A tyrosine on one strand of our target, a DUF3805 domain-containing protein from Reichenbachiellaceae, offers a binder both a ring to lean on and a hydroxyl to hydrogen-bond with. Our 90-residue minibinder meets it and the surrounding surface mainly through its second and third helices. Every structure and binding effect here is a computed guess, presumably reasonable, but never measured.

Target: MIQKLFNFFKRPLKSEPIEYFTFPTGKSRIIFPRNWKMYAHKKGESTFTFFNKELDGILYASELTNKNPEYQYTRNKSLEINSENSPKLVNISKHGAVVYCKSDESANVTYKHFEIGLNQTLLQFTWMTPYPNDEKLNKEIELILGSAEIG

Starting binder: QLEKLLKLLRELAGDENAVFKFPGYSDEENKAISKFIRAILRETKKNSSGSSVDDPYRPPFGEDEEDFLLAIFKLAIRFIERKQERKEKQ

The predicted pose of the binder on its target:
Amino acid sequence: MIQKLFNFFKRPLKSEPIEYFTFPTGKSRIIFPRNWKMYAHKKGESTFTFFNKELDGILYASELTNKNPEYQYTRNKSLEINSENSPKLVNISKHGAVVYCKSDESANVTYKHFEIGLNQTLLQFTWMTPYPNDEKLNKEIELILGSAEIG
Amino acid sequence: QLEKLLKLLRELAGDENAVFKFPGYSDEENKAISKFIRAILRETKKNSSGSSVDDPYRPPFGEDEEDFLLAIFKLAIRFIERKQERKEKQ
């Protein structure tokens, strides 16, 4: 029984891994380490799902664009919008980011939400993982988020 | 085989009380696995007003969906195995 499940879990992935993902606007891009893949639920979806079969978590990403050309993203605006979630300022590579966490204890998962923005563009990431303090996982996610080119 | 698994995953996502019974795991472990998988499926799937998503005549899953579902099951099994390991150390 377990051997059949084990063999199923060893089968090679059917589609090619993704290296680059450009959001539909064409303005923002992120770069993935090896063996990451994308799943899109629906045509025209603005939130995209990324995963690596060997890593313990799911990454969700979306891009928001403010229509007001006078708008300028700042981390303080992100802190205010997310004030009820006890947000914190962090640096991820070259990016100033805002991070906050939510936990679902019944399912033993933590949702780590990241906001990174520039000018009128905001990238939102959610890292869903049972191991929010795993250093290897956190380094992998920071590599992806740090690769972001905004706007 | 994969179609049966996908049907069970849809039942899990649609029924908050559903429990998928993996062979070789206790009832408590299967409840934990089911809650874990359900949380992932809910976070991944947006609330959809389109009933055609559940239409039995819709096309088979694409390769990226199959790969994603495989990743979800691998993740759930690793989670349970690490949880058992932690209990044994306590």
């Amino acid at each position: 029984m377990i051997q059949k499940l084990f063999n199923f879990f060893k089968r090679p992935l059917k589609s090619e891994p993704i290296e680059y993902f450009t959001f539909p606007t064409g303005k923002s891009r992120i770069i993935f380490p090896r063996n990451w893949k994308m799943y899109a639920h629906k045509k025209g979806e603005s939130t995209f799902t990324f995963f690596n079969k060997e890593l313990d978590g799911i990454l969700y990403a979306s891009e928001l664009t403010n229509k007001n050309p006078e708008y300028q993203y700042t981390r303080n605006k992100s802190l205010e919008i997310n004030s009820e979630n006890s947000p914190k300022l962090v640096n991820i590579s070259k990016h100033g980011a805002v991070v906050y966490c939510k936990s679902d204890e019944s399912a033993n998962v933590t949702y780590k939400h990241f906001e990174i923005g520039l000018n009128q563009t905001l990238l939102q990431f959610t890292w869903m993982t049972p191991y929010p303090n795993d250093e290897k996982l956190n380094k992998e996610i920071e590599l992806i988020l740090g690769s972001a080119e905004i706007g | 085989q994969l179609e049966k698994l996908l049907k069970l995953l849809r039942e899990l996502a649609g029924d908050e009380n559903a429990v998928f019974k993996f062979p070789g795991y206790s009832d408590e472990e299967n409840k934990a696995i089911s809650k874990f998988i359900r949380a992932i499926l809910r976070e991944t799937k947006k609330n959809s007003s389109g009933s055609s998503v559940d239409d039995p005549y819709r096309p088979p899953f694409g390769e990226d969906e199959e790969d994603f579902l495989l990743a979800i099951f691998k993740l759930a099994i690793r989670f349970i195995e690490r949880k058992q390991e932690r209990k044994e150390k306590q």

Each candidate edits the reference, meaning the best binder so far.

Say we engineer p.Glu43Tyr + p.Gly62Ser + p.Asp64Ser into the binder. Glu43, on helix 2, lies against target Tyr60, Tyr111 and Met128; loop residue Gly62 has no steady partner, and Asp64 on helix 3 only grazes the target. Gain, loss, or no real change?

Prediction: Gain, and this becomes the reference. Tyr43 keeps those neighbours and hydrogen-bonds to target Thr126, while Ser64 bonds to the target's Ala40 backbone. A ring plausibly suits this largely nonpolar patch better than a carboxylate, though the edits share the credit.

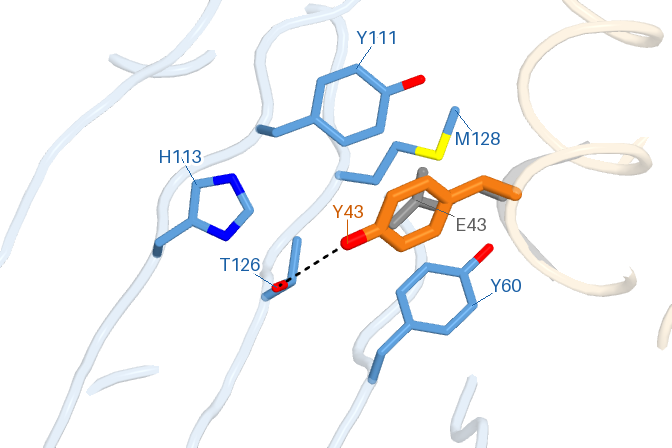
The p.Glu43Tyr edit among target Tyr60, Tyr111, Thr126 and Met128, with the old side chain gray, the new one orange and target residues blue. Here and below, any dashes link polar atoms that lie close in one sampled model; only those that persist from model to model count as bonds in the text.

Would we expect p.Tyr43Phe + p.Phe79Ala + p.Arg82Lys to bind less well than the reference? Tyr43 bonds to target Thr126; on helix 3, Phe79 covers target Asn108, Pro130 and Tyr131, and Arg82 also meets that tyrosine.

Prediction: Yes, far weaker binding. The binder shifts, Phe43 lacks the hydrogen bond, and Ala79 reaches only target Pro130, although Lys82 retains target Tyr131. Losing the hydroxyl, the Phe79 ring or both may be responsible.

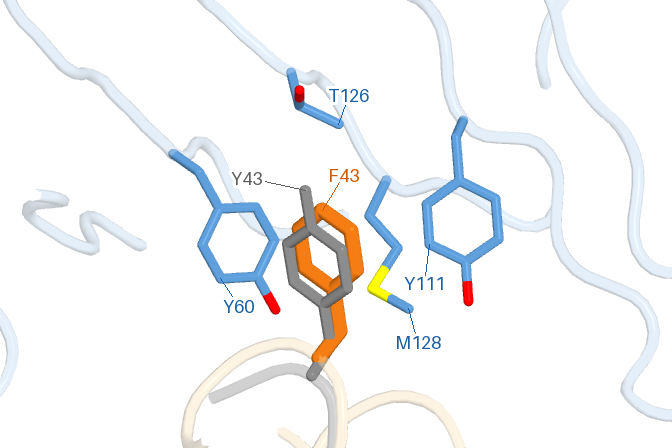
The p.Tyr43Phe edit near target Tyr60 and Thr126, with the old binder overlaid on the new pose.

If we make p.Lys74Arg + p.Leu75Ile on helix 3, does binding suffer? Lys74 sits near the similarly charged target Lys53, and Leu75 touches target Asp56 and Pro130.

Prediction: No, it improves, and both edits carry forward. Arg74 hydrogen-bonds to the target backbone at Phe9 and Arg11, and Ile75 adds target Gly57. Arginine's broad, donor-rich tip probably suits these backbone groups, but its effect is not isolated.

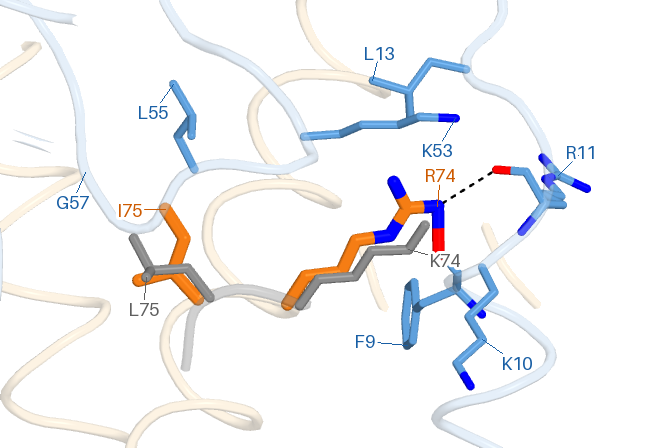
The p.Lys74Arg + p.Leu75Ile edits near target Phe9, Arg11, Lys53 and Gly57, with the old binder overlaid.

How does p.Pro23Val + p.Ala32Asn + p.Asp67Val bind compared with the reference? Pro23 brushes the target's N-terminus and Ala32 has no lasting contact. Asp67, on helix 3, hydrogen-bonds to target Ser15 and the backbone of Lys14 and Ser15.

Prediction: More weakly. The pose shifts, Val67 keeps only target Phe51, and neither Val23 nor Asn32 engages. Valine's side chain cannot accept hydrogen bonds, which likely loosens the hold on this target loop.

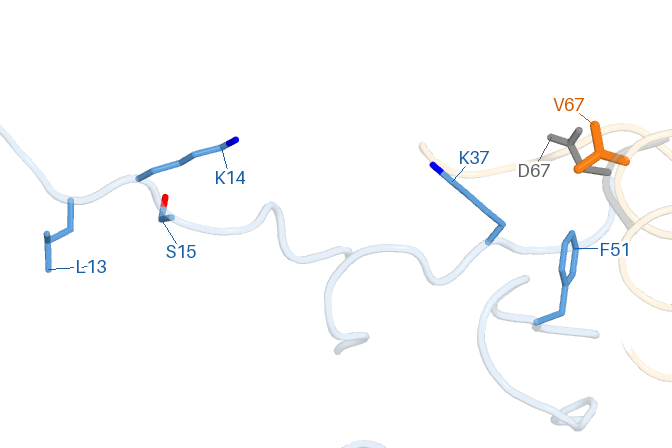
The p.Asp67Val edit beside target Leu13, Lys14, Ser15 and Phe51.

What is the net effect of p.Ser48Arg + p.Pro56Asp? Ser48, on helix 2, just reaches target Glu45, while loop residue Pro56 has no regular partner.

Prediction: A net gain in binding, giving a new reference. Arg48 forms a salt bridge with target Glu45, rests on target Tyr39 and bonds to the target's Ala40 backbone. Binder Asp56 pairs with target Lys42. These complementary charges seem to outweigh Arg48's closeness to that same lysine.

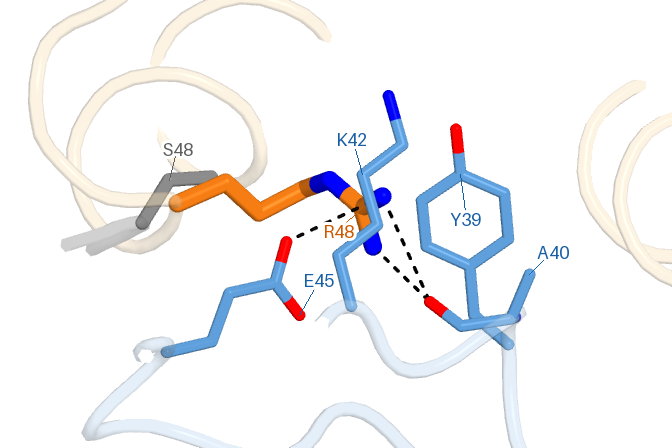
The p.Ser48Arg edit with target Tyr39, Ala40, Lys42 and Glu45.

Is p.Phe36Met + p.Arg42Gln + p.Ala71Gln harmful or helpful to the complex? On helix 2, Phe36 touches target Val109 and Pro130, while Arg42 stays clear; on helix 3, Ala71 meets target Phe51.

Prediction: Helpful, and all three are kept. Met36 adds target Asn108, and Gln42 remains unengaged. Gln71 reaches target Lys53 and hydrogen-bonds to the target backbone at Asn52 and Leu55. Flexible packing and a longer polar reach could both contribute.

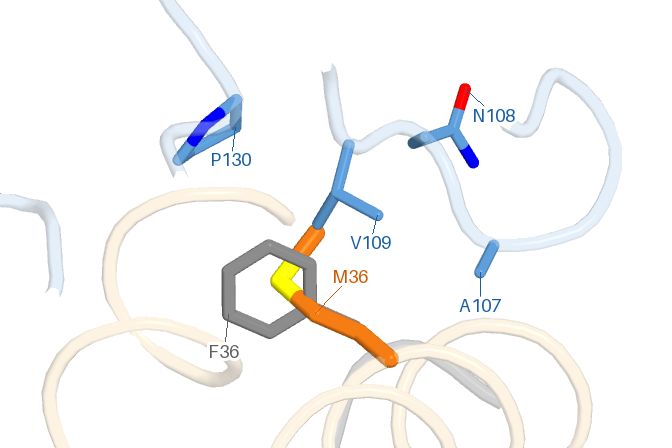
The p.Phe36Met edit against target Asn108, Val109 and Pro130.

Suppose we introduce p.Ile40Val + p.Glu63Val. Ile40 on helix 2 contacts target Met128, and Glu63 on helix 3 lies along target Lys14. Does binding rise, fall or hold?

Prediction: It falls steeply. The binder docks differently, with Val40 against target Val109, Tyr111 and Met128, and Val63 against target Thr47 and Tyr60. Trading an acid for a greasy side chain may favor another placement, but the rearrangement obscures each edit's role.

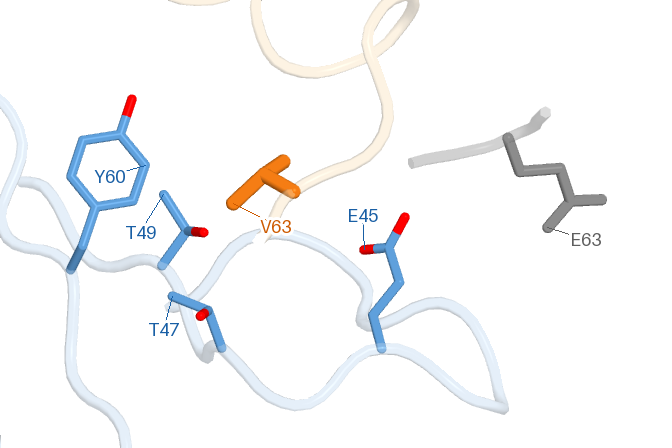
The p.Glu63Val edit near target Thr47 and Tyr60, with the old binder overlaid on the new pose.

Should we anticipate weaker binding from p.Gln1Arg + p.Tyr57Met + p.Glu63Gln? Gln1 skims target Phe8, loop residue Tyr57 leans on target Tyr39, and Glu63 meets target Lys14.

Prediction: Yes, weaker binding. Arg1 finds no partner, Met57 scarcely reaches target Tyr39, and Gln63 touches target Lys14 and Ser15. Reduced aromatic packing and a missing negative charge beside the lysine are plausible costs.

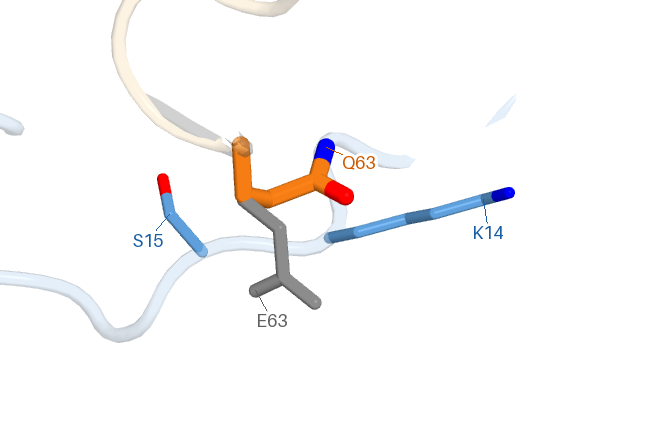
The p.Glu63Gln edit beside target Lys14 and Ser15.

If we make p.Tyr25Lys + p.Tyr43Leu + p.Glu65Gly, does binding suffer? Loop residue Tyr25 grazes target Leu5, Tyr43 fills the patch around target Tyr60, and Glu65 on helix 3 rests on target Tyr39.

Prediction: Yes, it suffers. In a shifted pose, Lys25 is unengaged, Leu43 loses target Thr126 and Met128, and Gly65 makes only faint contact. Leucine may be too small for the patch, and glycine may destabilize the helix.

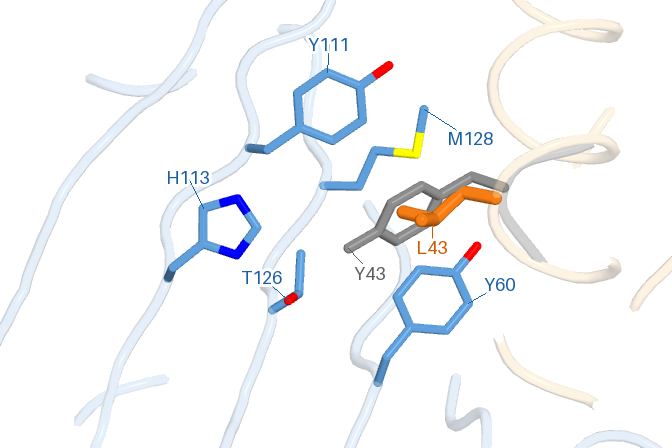
The p.Tyr43Leu edit among target Tyr60, Tyr111, Thr126 and Met128.

How does p.Ile33Leu + p.Glu65Arg compare with the reference? Ile33, on helix 2, has no persistent target contact, whereas Glu65 touches target Tyr39.

Prediction: It binds far more weakly. The binder adopts a different pose in which neither new residue holds the target. Charge reversal is a suspect, but the contacts do not explain so large a loss.

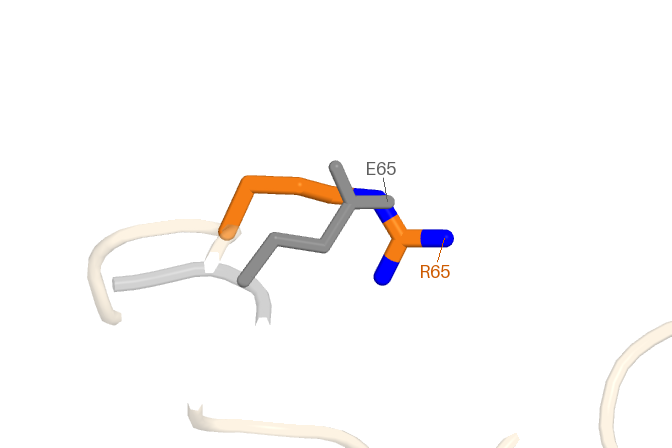
The p.Glu65Arg edit, with the old binder overlaid on the new pose and no target residue near enough to draw.

What net effect follows from p.Thr44Ser + p.Asn47Gln on helix 2? Thr44 touches target Tyr39 and hydrogen-bonds to target Tyr60, while the Asn47 backbone bonds to target Thr47.

Prediction: Essentially none on binding, so the reference stays. Ser44 loses target Tyr39 and Gln47 picks up target Tyr60. Both hydrogen bonds survive, which probably explains the tolerance.

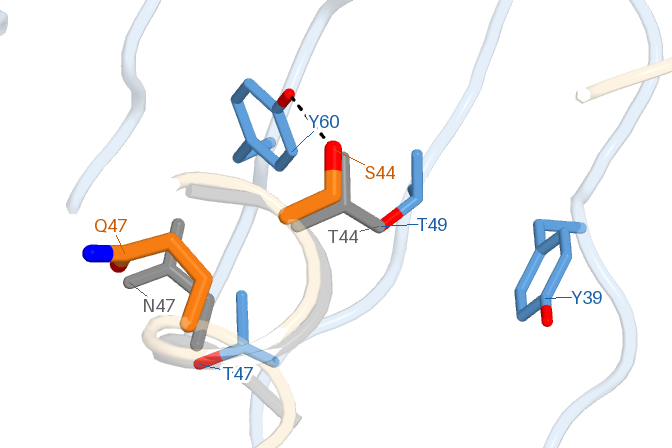
The p.Thr44Ser + p.Asn47Gln edits with target Tyr39, Thr47 and Tyr60.

Does p.Leu2Lys + p.Ile40Val + p.Arg74His help or harm? Leu2, on helix 1, contacts target Phe8, Ile40 meets target Met128, and Arg74 grips the target backbone at Phe9 and Arg11.

Prediction: It harms binding greatly. The pose shifts; Val40 still meets target Met128, but Lys2 and His74 disengage. Histidine likely lacks arginine's reach, and lysine may replace leucine's nonpolar packing poorly. Val40, present in an earlier large loss too, cannot be cleared.

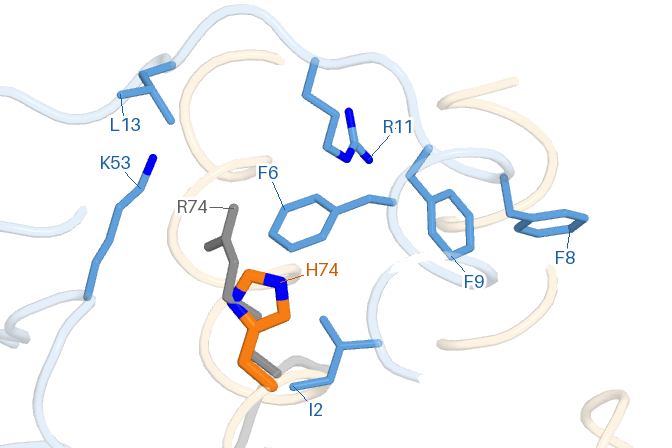
The p.Arg74His edit near target Phe9, Arg11 and Lys53.

Say we build p.Gly24Val + p.Tyr25Ser + p.Thr44Leu. Loop residues Gly24 and Tyr25 brush the target's N-terminal helix, and Thr44 bonds to target Tyr60. Gain, loss, or little change in binding?

Prediction: A large loss. The binder shifts, with Val24 on target Met1 and Ser25 grazing target Ile2. Leu44 touches target Tyr60 and Met128 without the hydrogen bond. Since serine is tolerated here, a small hydroxyl-bearing residue may matter, though the loop edits could contribute.

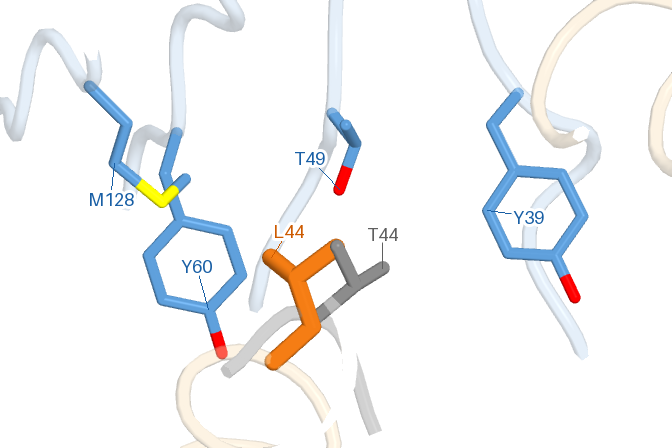
The p.Thr44Leu edit among target Tyr39, Thr49, Tyr60 and Met128.

Would you expect p.Lys35Phe + p.Glu65Lys to bind less well? Lys35, on helix 2, lies against target Ala107, and Glu65 against target Tyr39.

Prediction: Yes, much less well. No reliable placement emerges, so there are no new contacts to interpret. A positive charge at binder position 65 is again suspect, without being tested alone.

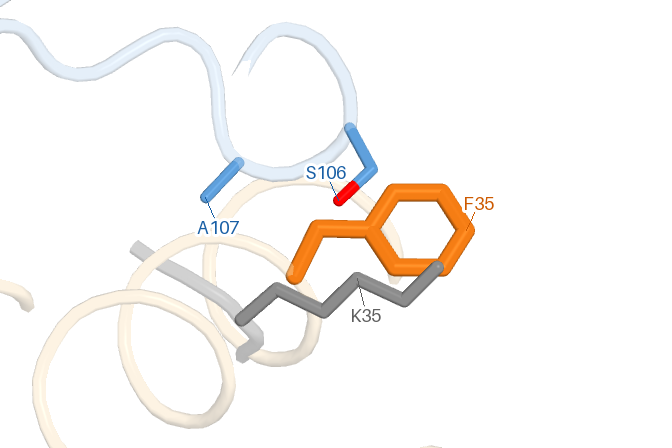
The p.Lys35Phe edit beside target Ser106 and Ala107.

Does binding suffer with p.Gln1Gly + p.Glu63Leu + p.Glu65Gln? Gln1 lightly touches target Phe8, while the glutamates meet target Lys14 and Tyr39, respectively.

Prediction: Yes, it does. Gly1 and Gln65 keep their predecessors' partners, and Leu63 settles among target Ser15, Lys37, Met38 and Phe51. Its backbone bonds to that of target Ala40, while binder Ser64 loses its bond there. The added packing apparently cannot repay the lost charges or displaced contacts.

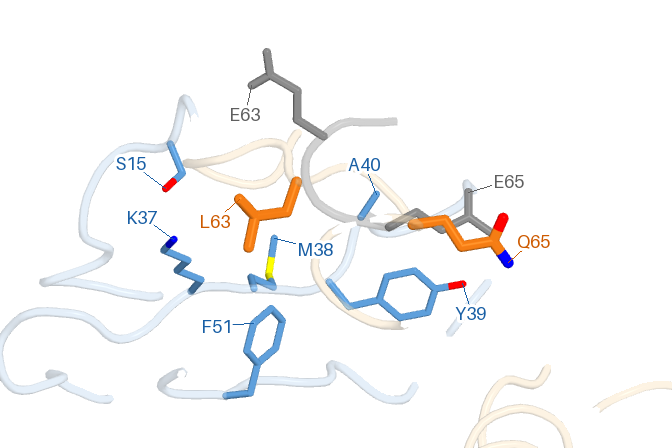
The p.Glu63Leu + p.Glu65Gln edits near target Met38, Tyr39, Ala40 and Phe51, with the old binder overlaid.

The best design is therefore the sixth candidate, carrying p.Phe36Met + p.Arg42Gln + p.Glu43Tyr + p.Ser48Arg + p.Pro56Asp + p.Gly62Ser + p.Asp64Ser + p.Ala71Gln + p.Lys74Arg + p.Leu75Ile. Its interface is confidently modelled, and it is predicted to bind far better than the start.

Final binder: QLEKLLKLLRELAGDENAVFKFPGYSDEENKAISKMIRAILQYTKKNRSGSSVDDDYRPPFSESEEDFLLQIFRIAIRFIERKQERKEKQ

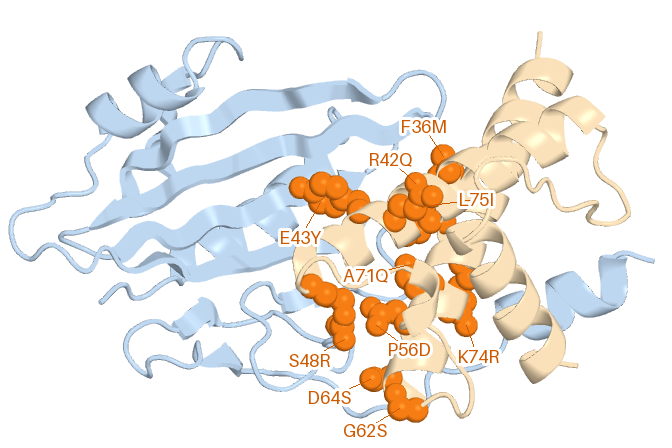
The final complex, with the target pale blue, the binder pale orange and side chains that differ from the start as orange spheres.

So what does this target want? Because edits come in groups, each lesson is an inference. On binder helix 2, the predictions favor nonpolar packing from Met36 and Ile40, tyrosine at 43 against the target's strands, and a small hydroxyl at 44 for target Tyr60. They also favor binder Arg48 and Asp56 opposite target Glu45 and Lys42.

On helix 3, they favor polar side chains that reach the target's backbone: Ser64, Asp67, Gln71 and Arg74. Binder Phe68, Ile75 and Phe79 supply packing, and Arg78 pairs with target Asp56, although positions 68 and 78 go untested. The predictions disfavor shrinking the binder's contacting aromatics, replacing its hydrogen-bonding groups with hydrocarbon, and removing its acids at 63 and 65, even when new contacts appear in exchange.